The target is a DUF3768 domain-containing protein from Agrobacterium vitis.

Target sequence: METVPLPHGEAINFVNDCKRKSAKILGMELVYRRGGDLVLDNKNIVDFTMINYETRDWSSDADFLLRYLRDEGDHDALFVIVYE

Starting nanobody, numbered sequentially along the chain: DVQLVESGGGLVNPGGSLRLSCAASGRSVSLSNMGWFRQAPGKEREFVVAINAFGSTSDAVSLEGRFTISRDNAKNTVYLQINSLRPEDTAVYYCASARIITYRVLTSQEDYDYWGQGTLVTVSS

Backbone model:
Amino acid sequence: METVPLPHGEAINFVNDCKRKSAKILGMELVYRRGGDLVLDNKNIVDFTMINYETRDWSSDADFLLRYLRDEGDHDALFVIVYE
Amino acid sequence: DVQLVESGGGLVNPGGSLRLSCAASGRSVSLSNMGWFRQAPGKEREFVVAINAFGSTSDAVSLEGRFTISRDNAKNTVYLQINSLRPEDTAVYYCASARIITYRVLTSQEDYDYWGQGTLVTVSS
């Protein structure tokens, strides 16, 4: 599943909701408005999928994403969160 | 704007040790996939060691574990520890950062988007 593109504050709220509901986050992509269109920045990706998958504490992935949004998240970007 | 500045290079004796530093700005090392590469005179740039944003590392097997990456998040700095230095370790050493954040440890130079200017390590004979 993936979200619609969310503003920074709504992205934070969605990640917190995923933690509360135990929904697994798979990653996040950044999208920018350019001339009325939405353009994916395919080099600004957070990807939590693993080469060899093992049981993962998805809560730590959500916490990483909250840190990223707080410290690195561009308030002019929109965020598409990919989840299960 | 991301900047990476390497330091700590110099002339060292064989068998010695050296620690290189990579000071980052514009990007947090704790949220980044980072790597060290080197280029000896007349050779192509080669992978040395890398760390992902989550703390996992991988090094080039040919270097026999003599090269270790670490980071200091408070100083926003990445280190390269080089032990048992040999004349063939003479090279310019480069710090690199990838824009993608992933659990994979990135070992190819094409994976990296930001590069420092390098620091020269010379191992005397």

All structures and binding outcomes here were predicted, and none were measured.

Trial 1 introduced R27N, S28N, R99T and Y103I, and modeling suggested that the binder lost much of its affinity. In its CDR3 loop, R99 had formed a salt bridge with target D41, while Y103 had rested against target F48, R56 and D61, hydrogen-bonding to D61. The two CDR1 residues had lain by target E72. The variant could not be placed reliably, and no single mutation could be blamed.

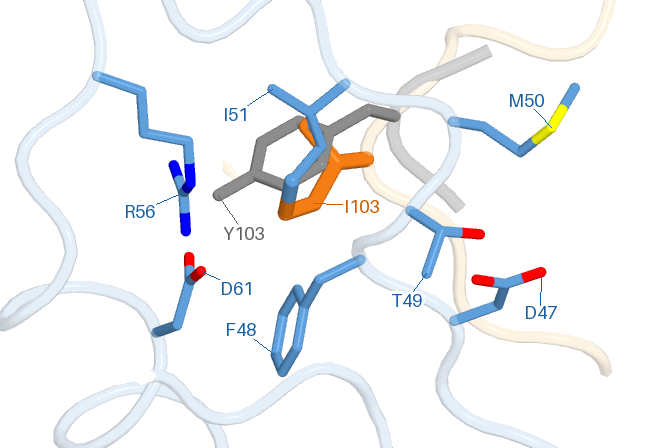
Y103I near target F48, R56 and D61, with the old side chain gray, the new one orange and target residues blue. These views use one predicted model apiece and draw its polar contacts as dashes; the text counts only contacts that most of the models share.

In trial 2, S28E with S30R likely lost heavily on binding against the incumbent, still the starting design. The serines had hydrogen-bonded to target E72 and R67, respectively. No dependable complex emerged, but each mutation put a charge near a like charge, making repulsion a plausible cause.

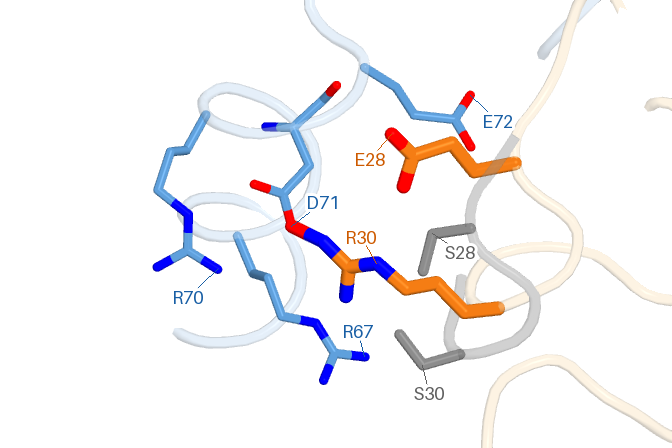
S30R and S28E beside target R67, D71 and E72.

The trial 3 binder, with A53M, F54L, I100L and Y103L, was predicted to be a much weaker hit than the incumbent. In CDR2, A53 and F54 had both touched target F64, with F54 also reaching F48. The new arrangement was uncertain, but keeping these positions hydrophobic was apparently not enough, so shape may have mattered too.

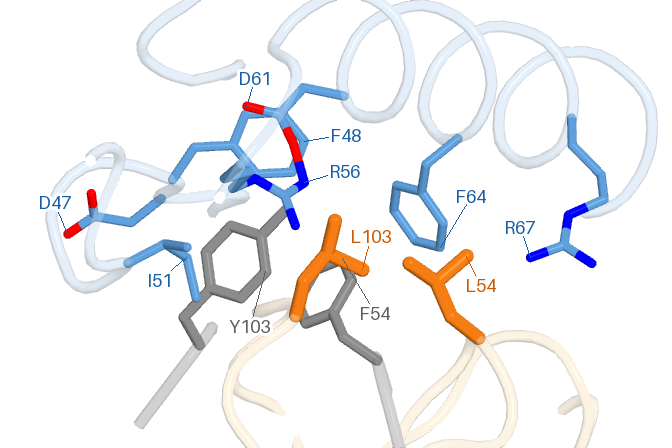
Y103L and F54L with target F48, D61 and F64.

Trial 4 paired S30E with Y103N, which hurt predicted binding. A glutamate might have complemented target R67, the old partner of S30, but no trustworthy structure supported that pairing. Asparagine also offered less surface than tyrosine for covering target F48.

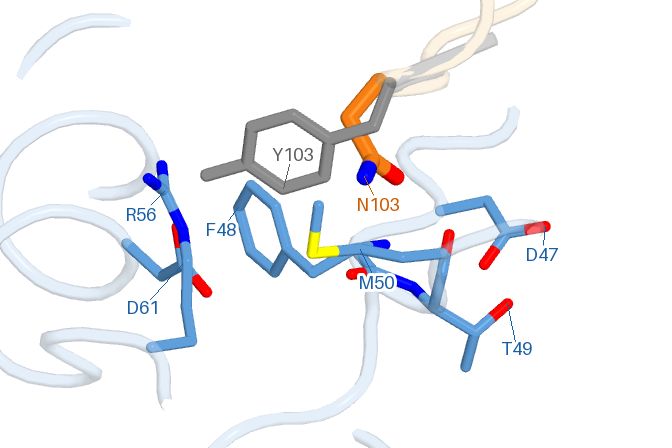
Y103N laid onto the earlier design's pose, near target F48, R56 and D61.

For computed binding, trial 5's G26S, R27G, S30A and A53P were a step backward. Alanine removed the hydroxyl that had bonded to target R67, while the glycine and proline mutations may have reshaped the loops facing target E72 and F64. The new contacts remained unresolved.

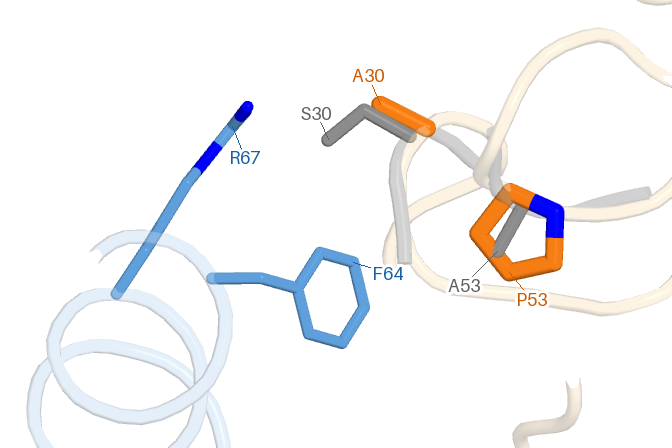
S30A and A53P beside target F64 and R67.

With S30W, A53I, R99K and Y103E in trial 6, predicted affinity fell sharply. Two small residues facing target R67 and F64 became bulky, and an acid replaced the tyrosine beside target D61. Crowding and repulsion were both possible, though there was no reliable pose in which to check.

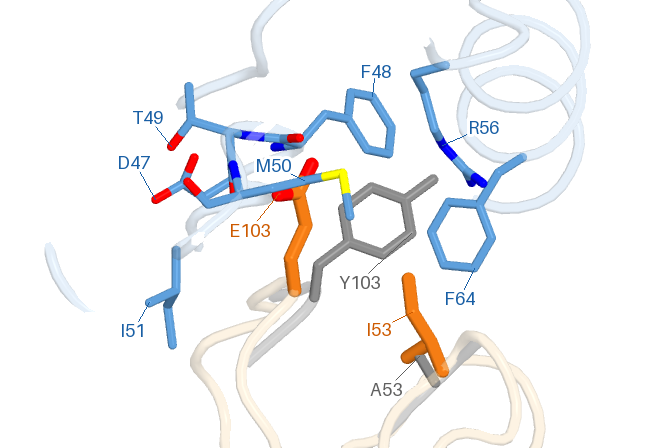
Y103E and A53I laid onto the earlier design's pose, near target F48, R56 and F64.

Upon L31F and R99L in trial 7, modeling suggested that the binder gained affinity. L31 had contacted F64 and E72 on a target helix, and the larger phenylalanine also reached R67, Y68 and D71. L99 stayed against target K43 but gave up the salt bridge to D41, and binder S28 and S30 lost their backbone hydrogen bonds. Broader coverage of the helix plausibly outweighed these losses, although neither mutation was tested alone. Both were carried forward in the new incumbent.

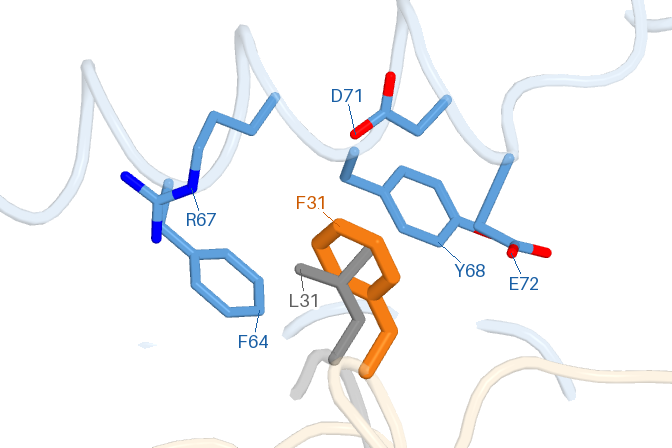
L31F among target F64, R67, Y68, D71 and E72.

In trial 8, Y103E alone likely lost to the incumbent on binding by a wide margin. Tyrosine had contacted target F48, M50, R56 and D61. Glutamate instead touched I51 and formed a salt bridge with R56, abandoning F48 and the hydrogen bond to D61. The new ion pair apparently could not repay the lost packing and the cost of an acid near D61.

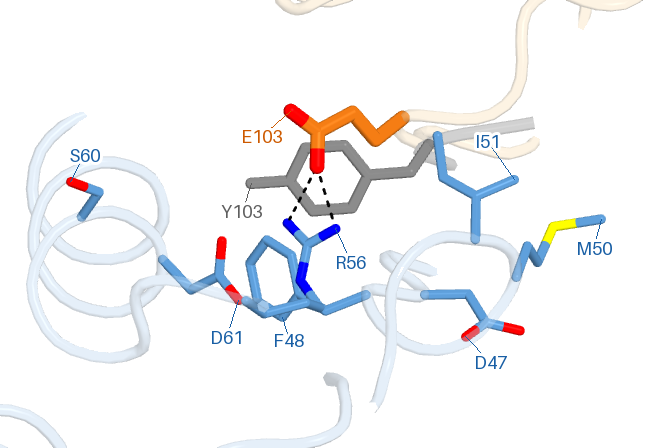
Y103E with target F48, I51, R56 and D61.

Carrying L99R and Y103S, the trial 9 binder was expected to be a far weaker hit. It had no convincing bound structure. Position 99 had merely regained its original arginine, so suspicion leaned toward serine, a small, polar substitute for the ring against target F48.

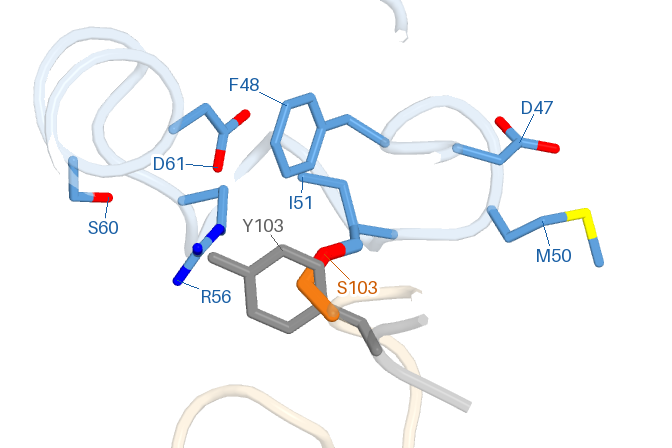
Y103S near target F48, M50, R56 and D61.

Trial 10's A53G and Y103P were roughly neutral for predicted binding. Glycine only grazed target F64, while proline lost the bond to target D61 but nestled against F48, I51 and R56. Binder T102 gained a hydrogen bond to the target D47 backbone and contact with M50, whereas binder D113 lost its salt bridge to K43. An aromatic ring at 103 thus seemed dispensable when other contacts compensated. Neither mutation was kept.

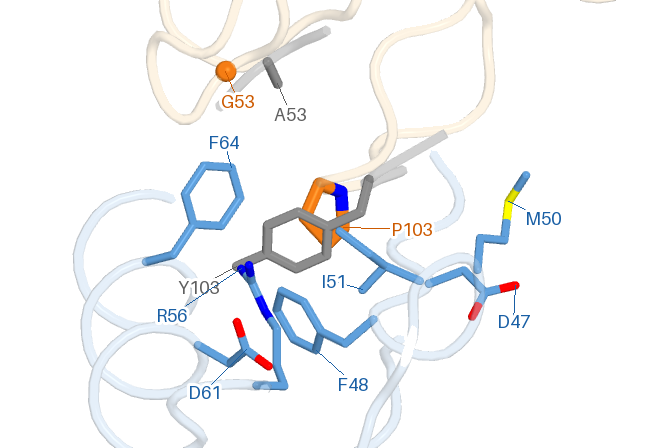
Y103P and A53G with target F48, I51, R56 and F64.

In terms of modeled binding, R27S, F31L, L99M and D113S in trial 11 were a large step backward. They removed both the phenyl ring on the target helix and the acid paired with target K43. Either loss could have mattered, but the variant's placement was too uncertain to tell.

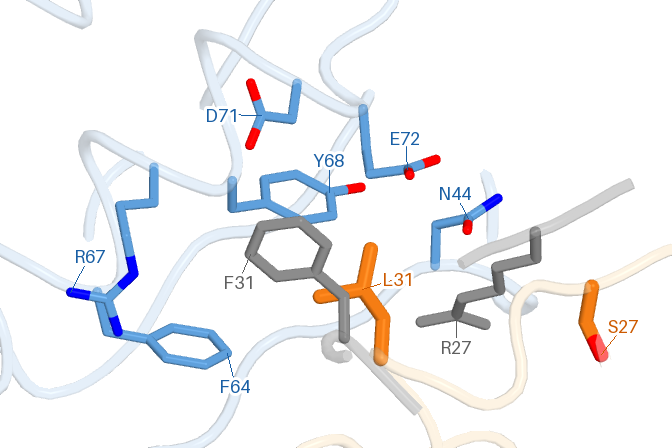
F31L and R27S near target N44, F64, Y68 and E72.

For trial 12's S28K, F31N, L99W and T102G, predicted affinity dropped steeply. No clear binding mode emerged. Polar asparagine probably replaced F31 poorly against target F64 and Y68, though tryptophan might also have crowded target K43, and glycine might have loosened CDR3.

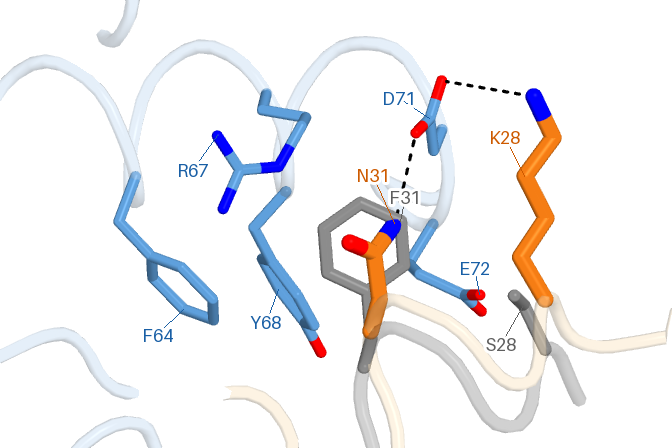
F31N and S28K beside target F64, Y68 and E72.

Trial 13 made F54Y and D113E, and modeling suggested a large loss of affinity. F54 had leaned on target F48 and F64, where an added hydroxyl might be costly to bury, and lengthening D113 might have disturbed its salt bridge to target K43. Without a credible pose, the contacts did not explain why such conservative mutations cost so much.

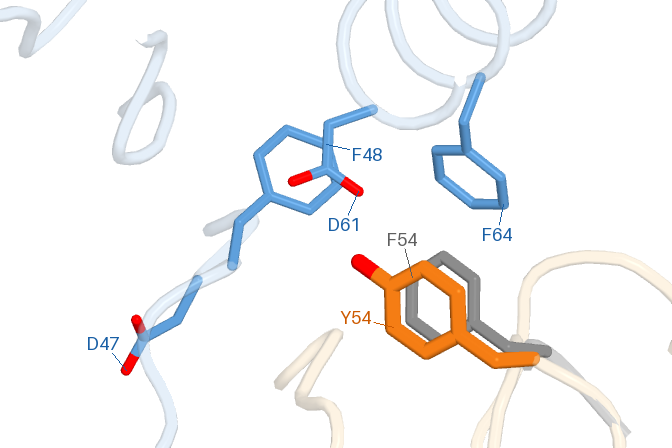
F54Y laid onto the earlier design's pose, near target F48 and F64.

In trial 14, R27K, A98S, L99R and Y103H together likely won on binding against the incumbent. Where R27 had only brushed the target, K27 hydrogen-bonded to its N44 and the backbone of K43. L99 had rested on target K43, whereas R99 also met N42 and I45, pairing backbone to backbone with I45. H103 lay against target F48, I51 and R56 and hydrogen-bonded to both R56 and D61, as suits a ring that can donate and accept. S98 made scant contact.

Elsewhere, binder V2 and S28 engaged target K43 and E72, respectively, while the D113 salt bridge and I101's contact with target Y68 disappeared. Credit belonged to the set, and all four mutations entered the incumbent.

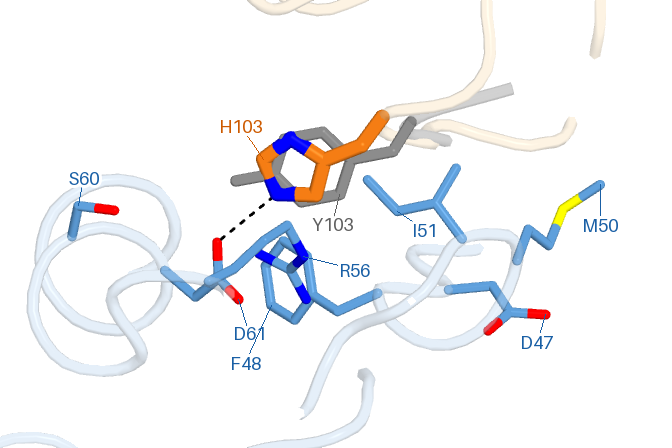
Y103H among target F48, I51, R56 and D61.

With F31W and Y114R, the trial 15 binder was computed to be a much weaker hit. Its position on the target was unclear. Tryptophan may have been too large for the helical site that held F31, or arginine may have been repelled by target K43, which Y114 had skimmed.

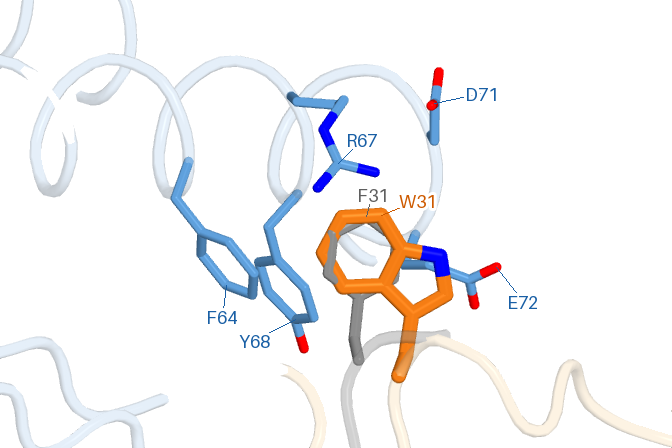
F31W with target F64, R67, Y68, D71 and E72.

Trial 16's lone mutation, Y114F, helped predicted binding. Tyrosine had made only glancing contact with target N42 and K43, whereas phenylalanine settled against K43. Removing the hydroxyl perhaps let the ring fit better along the lysine's hydrocarbon stem. Binder R99 gained a hydrogen bond to the target N42 backbone, while binder S28 lost its bond to E72. The mutation was kept.

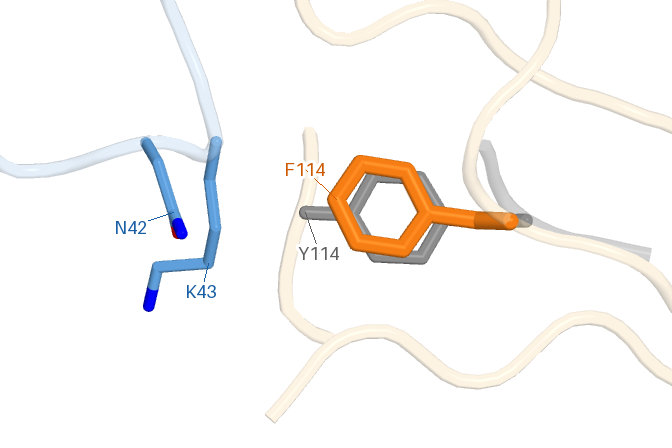
Y114F beside target N42 and K43.

The best design came from trial 16 and was predicted to bind far better than the start, with a confidently modeled interface. It carried R27K, L31F, A98S, Y103H and Y114F, position 99 having returned to arginine.

Final sequence: DVQLVESGGGLVNPGGSLRLSCAASGKSVSFSNMGWFRQAPGKEREFVVAINAFGSTSDAVSLEGRFTISRDNAKNTVYLQINSLRPEDTAVYYCASSRIITHRVLTSQEDYDFWGQGTLVTVSS

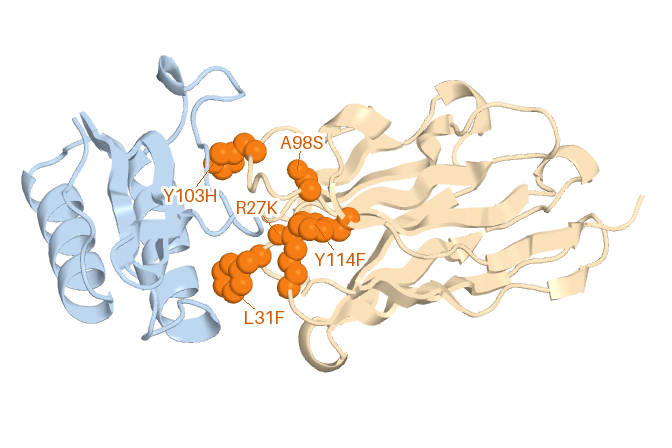
The whole final complex, with the target pale blue, the binder pale orange and side chains that differ from the start as orange spheres.

Overall, the predictions favored a binder whose CDR3 ran along the target's loop, with R99 and I101 pairing with its backbone at I45 and D47, and T102 and R104 adding hydrogen bonds at D47 and M50. They favored phenylalanine at binder position 31 against the target helix, with small A53 and aromatic F54 covering target F64. Binder position 103 did best with a side chain that packed against target F48, and the top design's histidine also bridged R56 and D61. Around target K43, the preferred partners were K27 for hydrogen bonds and F114 for nonpolar contact.

The clearest thing to avoid was glutamate at binder position 103. Combined mutations argued more tentatively against like charges facing target R67, E72 or K43, against replacing binder F31 or F54, and against small polar residues at 103.